Q: What are the two sequences?

A: The target is an HPr domain-containing protein from Enterovibrio, possibly just one domain of it: MEEHVKAKVWLTGGFDLHVRPAARLARLMQGYDARVELAETVDGPWVCATRQAALVRLKLRSDYPVYIRASGQDKIAAMSVIVDCLEGVDCQQRENR

The starting binder is a nanobody: QVQLQESGGGLVQPGGSLRLSCAASGFTISSNAMGWFRQAPGKEREFVAASIWSRGSTNYADSVKGRFTISTDNAKNTVYLQMNSLNSGDTAVYYCAASKSPRIFVEYSGFYNYWGQGTQVTVSS

Predicted structure:
């Protein structure tokens, strides 16, 4: 059975996974042979990081962690990318990223 | 210079207990994610437990939940791993690790910046 690599990320103040950052994240994640999912709680519900509309509906707040899990052949690389994106806000602010 | 030094490993019978210690110098453990990983011969290093003191967060691998407890003593700048109900599957070299990010926990060794030398835990009947 394929195992998940898991993460929790406490977002910086002012971070918002609105339409543009969500679209950028979704497009970025499509480049990996991995299933990456995000949730507001440890028990889900889990949303796929390639689904922009689902990402936008997440109520992400800086006081609470975002729960992340990744599976598949590229799970480590995909986890690195999404964690950096969420920590650095680069997915939100830089179109050329 | 950042250093991590593990101690407390040894030989123990199945069902027994051990407490590992990780003394940190060169940084403050309360400002970092601290973790324990283990590696059995011929296997990849695997996540065991992690603590982010500033967030009040602890995380455990499923295989050790309910048996292992990570804790910190900020005054001694030391992280502990209490291991109870040990079985042969727990035999491994245990490594203490630290990240410079107090806002991220990841169950992957590549996200941790600093490592100890490791301490051997052997569970044998």
């Amino acid at each position: 059975m394929e195992e998940h690599v898991k993460a929790k990320v406490w977002l910086t103040g002012g971070f918002d996974l609105h339409v543009r950052p969500a679209a950028r994240l979704a497009r970025l994640m499509q480049g990996y042979d991995a299933r990456v999912e995000l949730a507001e709680t440890v028990d889900g519900p889990w949303v796929c990081a390639t689904r922009q509309a689902a990402l936008v509906r997440l109520k992400l707040r800086s006081d609470y962690p975002v729960y992340i899990r990744a599976s598949g052949q590229d799970k480590i690389a995909a986890m690195s990318v999404i964690v950096d994106c969420l920590e650095g806000v680069d997915c939100q602010q830089r179109e050329n990223r | 210079q950042v250093q991590l030094q593990e101690s407390g490993g040894g030989l123990v019978q199945p069902g027994g207990s051990l407490r590992l210690s990780c003394a940190a110098s060169g940084f403050t453990i309360s400002s970092n994610a601290m973790g324990w990983f283990r590696q059995a011969p011929g296997k990849e290093r695997e996540f065991v437990a992690a603590s982010i003191w500033s967030r009040g967060s602890t995380n455990y691998a499923d295989s050790v939940k309910g048996r292992f407890t990570i804790s910190t003593d900020n005054a001694k700048n030391t992280v502990y791993l209490q291991m109870n109900s040990l079985n042969s599957g727990d035999t491994a070299v245990y490594y203490c690790a630290a990240s410079k990010s107090p806002r991220i926990f990841v169950e992957y060794s590549g996200f941790y910046n600093y490592w100890g030398q490791g301490t051997q835990v052997t569970v044998s009947s």

Q: Where does it sit?

A: Its CDR3 loop pairs backbone to backbone with the target stretch from K6 to W10 and reaches the target's helical residues I76, V83 and E87. CDR2 covers target K8 and W10. Numbering is sequential along each chain, and swaps always refer to the binder. All structures and binding effects here come from computation, with nothing measured.

Q: How would binding shift if the binder took on Y108G+F111A?

A: It would probably weaken greatly. These CDR3 rings rest on target I76 and V83 respectively, and without them no reliable pose emerges. Stripping so much hydrophobic surface is a plausible cause, though neither swap can be blamed alone.

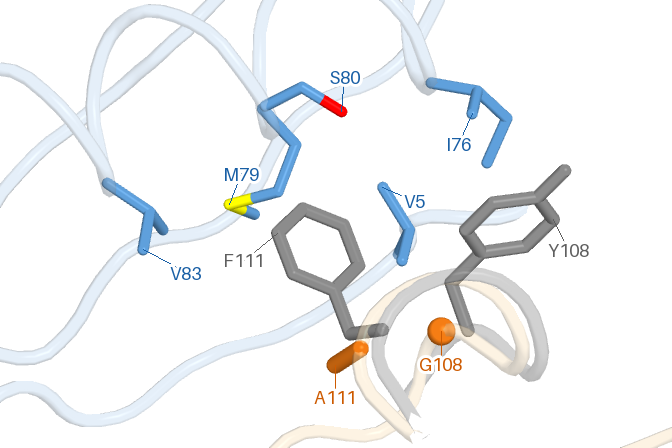
Y108G+F111A overlaid on the earlier pose near target I76 and V83, with old side chains gray, new ones orange and target residues blue. Throughout, dashed lines are the polar contacts of just the one model drawn; the text follows the consensus of the predictions, so the two can differ.

Q: Is my colleague right that I104V binds more poorly than the starting design?

A: No, it is predicted to bind more strongly, and becomes the current lead. Valine, one carbon smaller, touches the same target V9, V83 and E87. It may fit more comfortably between strand and helix, though the unchanged partners cannot establish that.

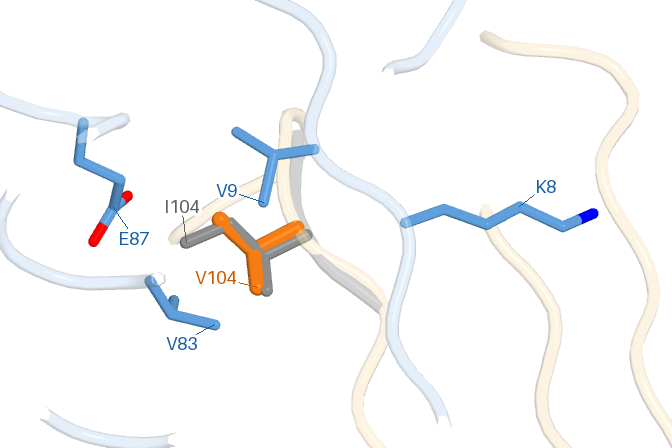
I104V beside target V9, V83 and E87.

Q: Predict the effect of R55H+Y108F on complex formation.

A: It is predicted to be strongly disfavoured. In CDR2, H55 still leans on target W10. F108, lacking tyrosine's hydroxyl, keeps target I76, M79 and S80 but loses V5. Binder R103 also drops a hydrogen bond to the target W10 backbone, while binder F111 gains target V83. Either swap could be responsible.

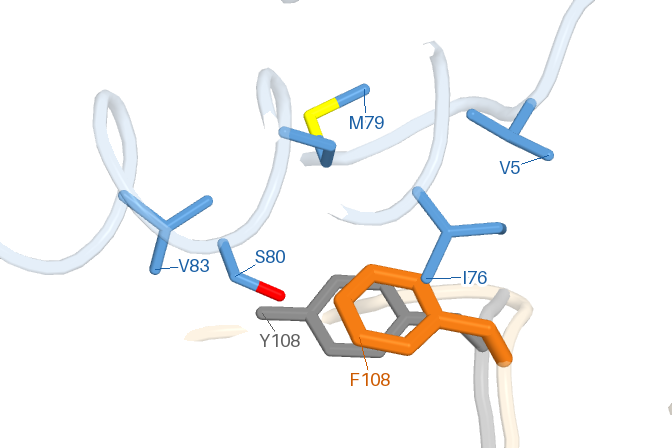
Y108F among target V5, I76, M79 and S80.

Q: What would I52M+V104I do to binding?

A: It would likely weaken sharply. In CDR2, the flexible methionine stays against target W10. The restored isoleucine keeps target V83 and E87 but loses V9, and binder F105 no longer packs against target K8. That fits the earlier preference for valine, although methionine may contribute.

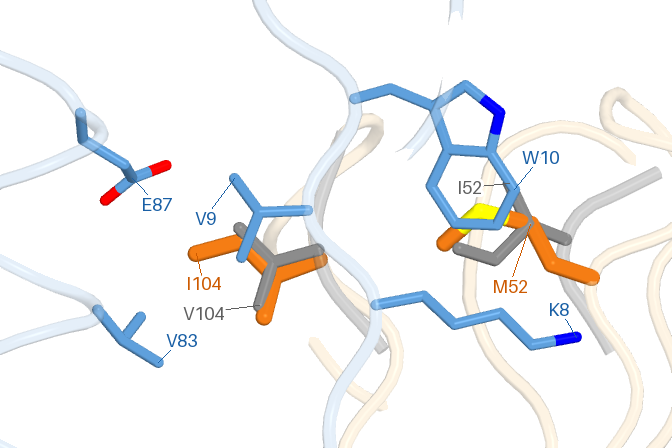
I52M+V104I near target V9, W10, V83 and E87.

Q: Does R103P+F105L bind more poorly than the current lead, as my colleague thinks?

A: Yes, far more poorly by prediction, and its placement is uncertain. In the lead, R103 pairs with the target W10 backbone and forms a salt bridge to target E87, while F105 pairs with target K8 and covers A7. Proline has no backbone NH to donate, so it may disrupt the pairing, but leucine's share is unknown.

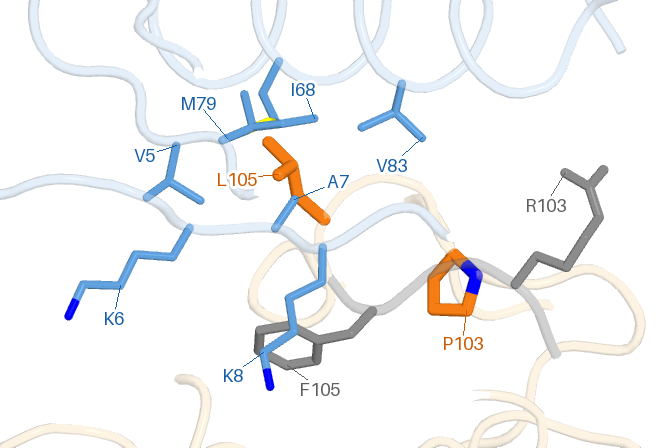
R103P+F105L overlaid on the earlier pose near target K6, A7 and K8.

Q: What is the forecast for complex formation with N59D+Y108A?

A: It should be about unaffected, so the lead stays. In CDR2, aspartate turns a hydrogen bond to target K8 into a salt bridge. A108 only grazes target V5 and I76, but binder F111 picks up target M79 and S80. Binder E107 loses a hydrogen bond to the target K6 backbone. Gains and losses may cancel, and a ring at 108 appears dispensable here.

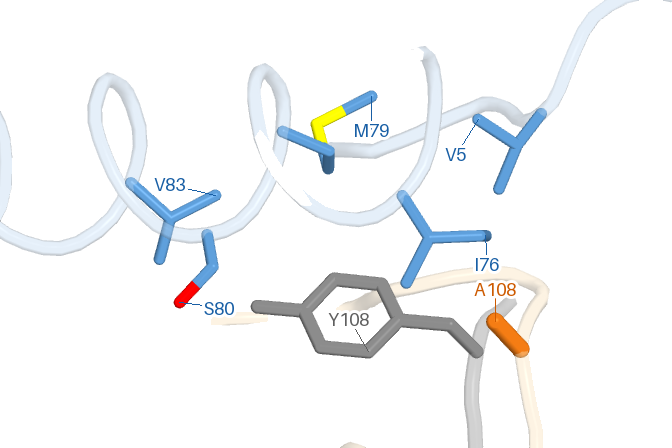
Y108A near target V5, I76, M79 and S80.

Q: How would binding respond to V106L+E107V?

A: It would probably fall steeply, and no dependable pose is found. In the lead, V106 sits against target A7, and E107 hydrogen-bonds to the target K6 backbone. A longer side chain at 106 or a nonpolar one at 107 could upset this strand pairing.

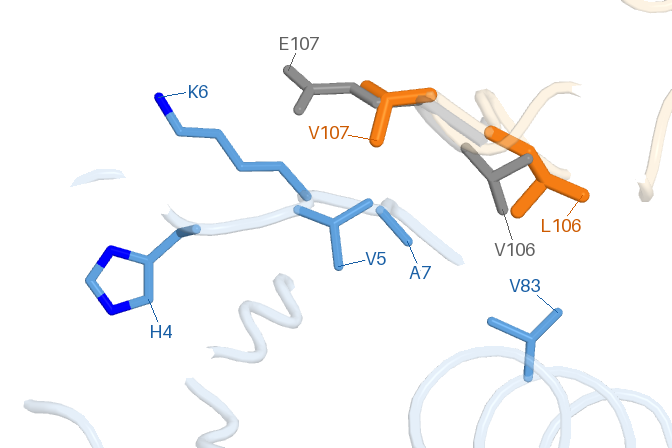
V106L+E107V overlaid on the earlier pose near target K6 and A7.

Q: My colleague expects R103W to bind less well than the current lead. Is that so?

A: Yes, the predicted loss is large. Tryptophan keeps the backbone pairing and packing with target W10, but gives up another hydrogen bond to it, the T12 contact and the E87 salt bridge. Binder E107 and Y108 lose contacts too. A bulky, neutral ring seems a poor substitute for flexible, charged arginine here.

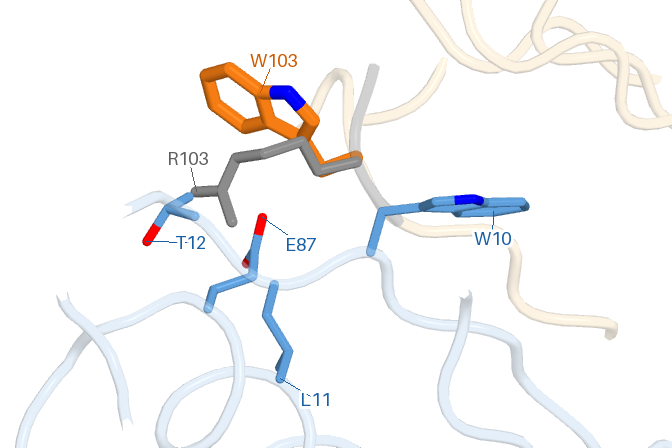
R103W beside target W10, T12 and E87.

Q: Predict how F105T+Y108N affects complex formation.

A: It is predicted to be favoured, making this the current lead. T105 keeps the backbone bond to target K8 but loses the ring's packing, and N108 touches only target I76. Binder T58 and N59 gain contacts with target K8, and binder F111 reaches target M79. Meanwhile binder R103 and E107 each lose a hydrogen bond, and R103 its salt bridge. Smaller side chains may let the loops settle differently, but the contacts alone don't explain the gain.

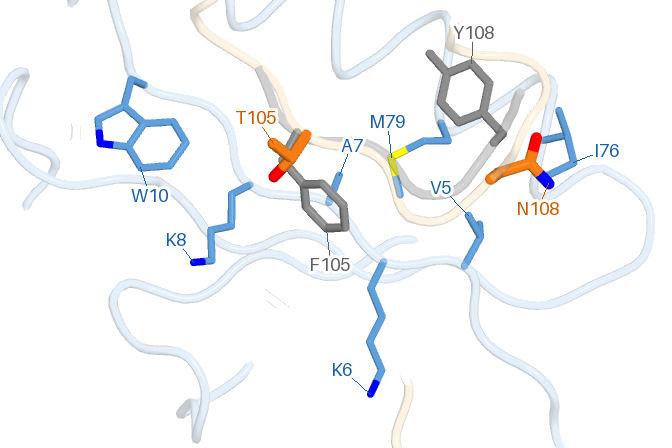
F105T+Y108N near target A7, K8, I76 and M79.

Q: How would binding shift with R55L+N108Y?

A: It would likely weaken a great deal. L55 still meets target W10, and the returning tyrosine touches only target I76, as asparagine does. Binder T58 and N59 lose their newly gained contacts with target K8. The extra bulk brings no new partners, though the cost may also come from replacing arginine.

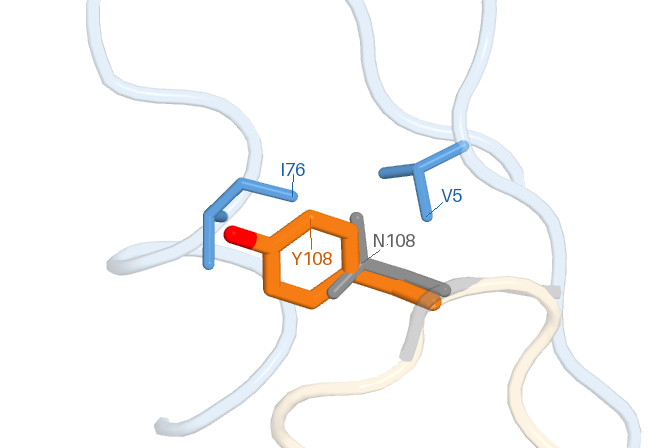
N108Y beside target V5 and I76.

Q: Is T105F+E107D a poorer binder than the current lead, as my colleague suspects?

A: No, it is expected to bind more strongly, and takes over as the lead. The restored phenylalanine again covers target A7 and K8. D107 keeps its pairing with target K6 and adds a hydrogen bond to that backbone, perhaps helped by its shorter reach. These gains may outweigh the contacts that binder S57, T58 and N59 lose with target K8, but the credit cannot be divided.

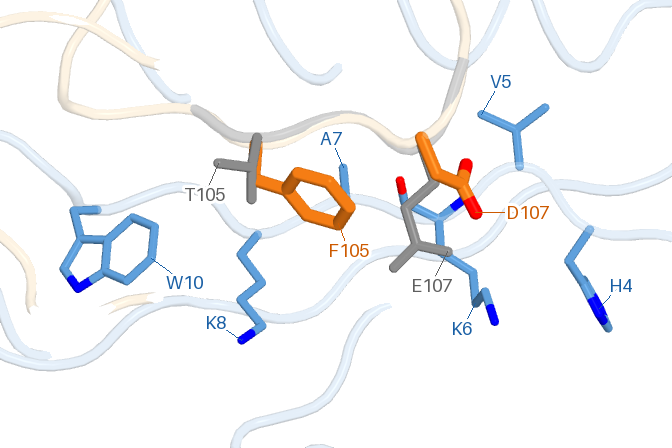
T105F+E107D along target K6, A7 and K8.

Q: What do you predict for complex formation with F111L?

A: It is predicted to be disfavoured. Leucine touches the same target M79 and S80, so no partner is lost. The broader, flat ring presumably covers this helix surface better.

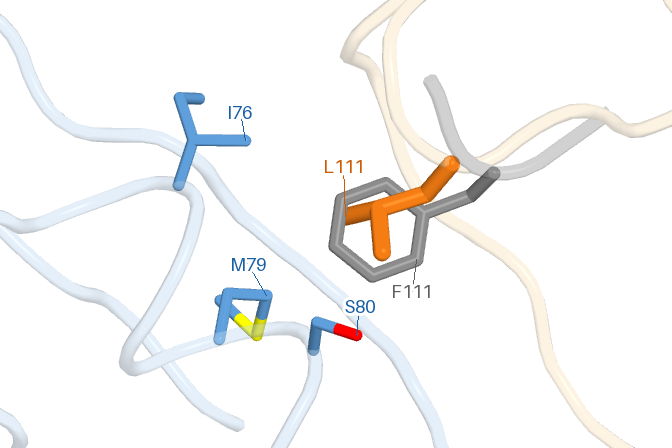
F111L against target M79 and S80.

Q: What would happen to binding with N108H?

A: It would probably not shift, and N108 stays. Histidine keeps target I76 and adds V5, suggesting that extra contact at this spot buys little.

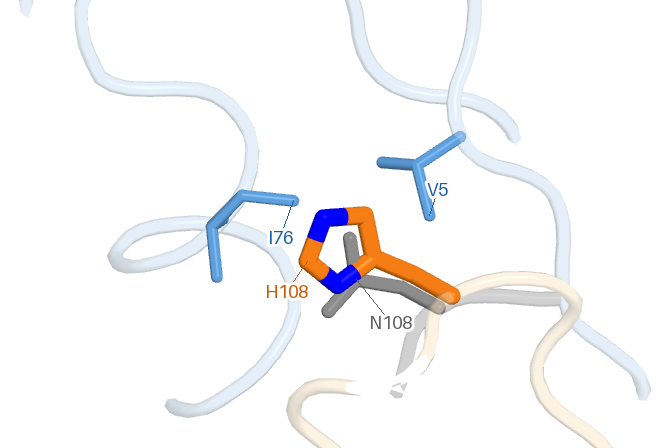
N108H beside target V5 and I76.

Q: My colleague thinks R55Y binds more poorly than the current lead. True?

A: No, predicted binding is comparable, and the lead is unchanged. Tyrosine lies against target W10 as arginine does. Both offer a flat group to the indole ring, so the positive charge seems unnecessary.

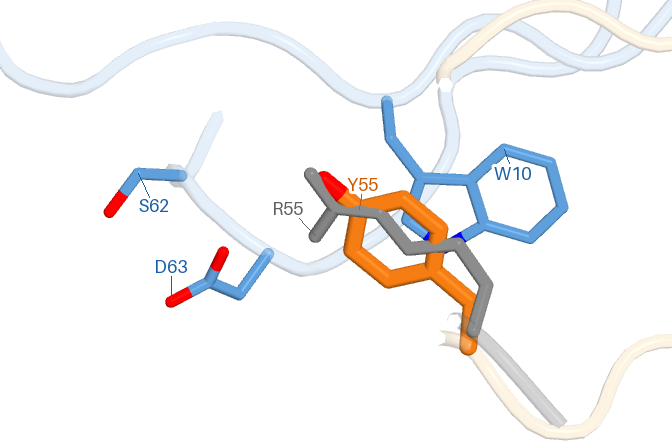
R55Y near target W10 and S62.

Q: Predict the outcome of R55H+V104S for complex formation.

A: It is predicted to be disfavoured. H55 remains on target W10. S104 keeps target V9 and hydrogen-bonds to E87, but loses V83, while binder F105 slips off target A7. A polar bond may not repay the lost hydrophobic packing, although histidine could share the blame.

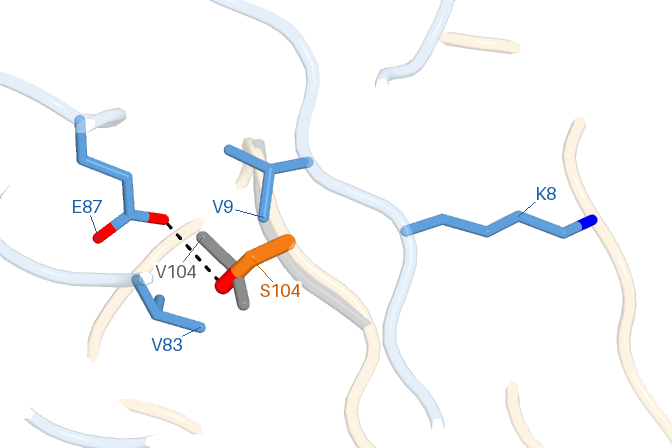
V104S among target V9, V83 and E87.

Q: How would binding change with S57R+R103H?

A: It would likely weaken severely. In CDR2, R57 rests on target W10 as serine does. H103 preserves the backbone pairing with target W10 and the T12 contact. Only binder F105's contact with target A7 disappears, which hardly explains so large a drop.

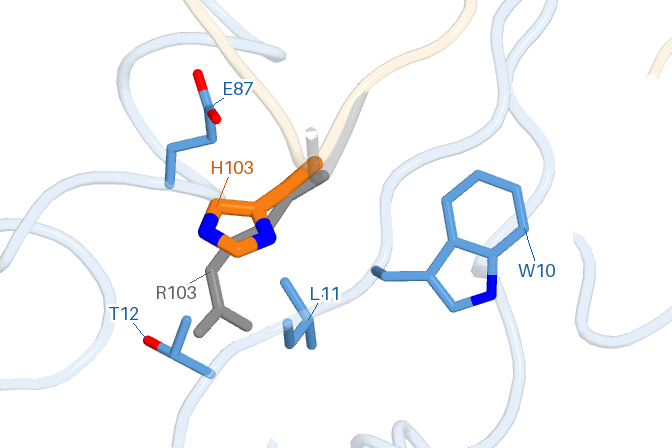
R103H near target W10, T12 and E87.

Q: Does S101G+V106I bind less well than the current lead, as my colleague believes?

A: Yes, much less well in the prediction. Glycine removes the hydrogen bond from CDR3's S101 to target E87. I106 still touches target A7, but binder F105 loses that residue and binder N108 loses target I76. A looser loop or crowding at 106 could each be the cause.

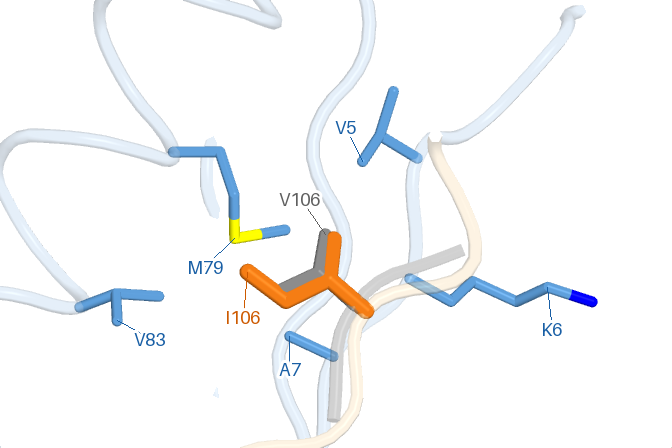
V106I near target V5, A7 and V83.

Q: Which design comes out best overall?

A: The one carrying I104V+E107D+Y108N, with F105 restored. It is predicted to bind far better than the start, with a confidently modelled interface: QVQLQESGGGLVQPGGSLRLSCAASGFTISSNAMGWFRQAPGKEREFVAASIWSRGSTNYADSVKGRFTISTDNAKNTVYLQMNSLNSGDTAVYYCAASKSPRVFVDNSGFYNYWGQGTQVTVSS

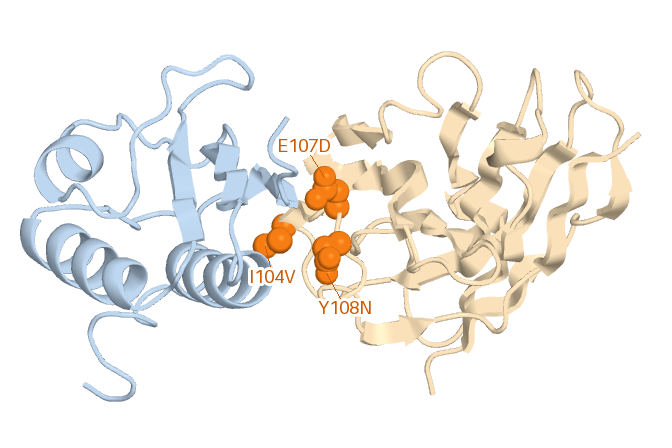
The final complex, with the target pale blue, the binder pale orange and side chains that differ from the start as orange spheres.

Q: What does this target want from a binder?

A: The predictions favour a CDR3 that pairs along the target strand, with binder 103, 105 and 107 bonding to the backbones of target W10, K8 and K6. They favour arginine at 103, compact valines at 104 and 106, and phenylalanine at 111 over target M79 and S80. The best design also has F105 over target A7, a short acid at 107 and S101 bonding to target E87, though none is tested alone.

Binder 108 does well with a modest polar side chain such as asparagine or histidine. In CDR2, I52, R55 and S57 cover target W10, with tyrosine acceptable at 55, and N59 bonds to target K8.

The clearest swaps to avoid are tryptophan at 103, isoleucine at 104 and leucine at 111. Other replacements at 103, larger residues at 106, serine at 104 and shrinking both 108 and 111 together also fare poorly in the predictions, but only in paired swaps, so those warnings are less certain.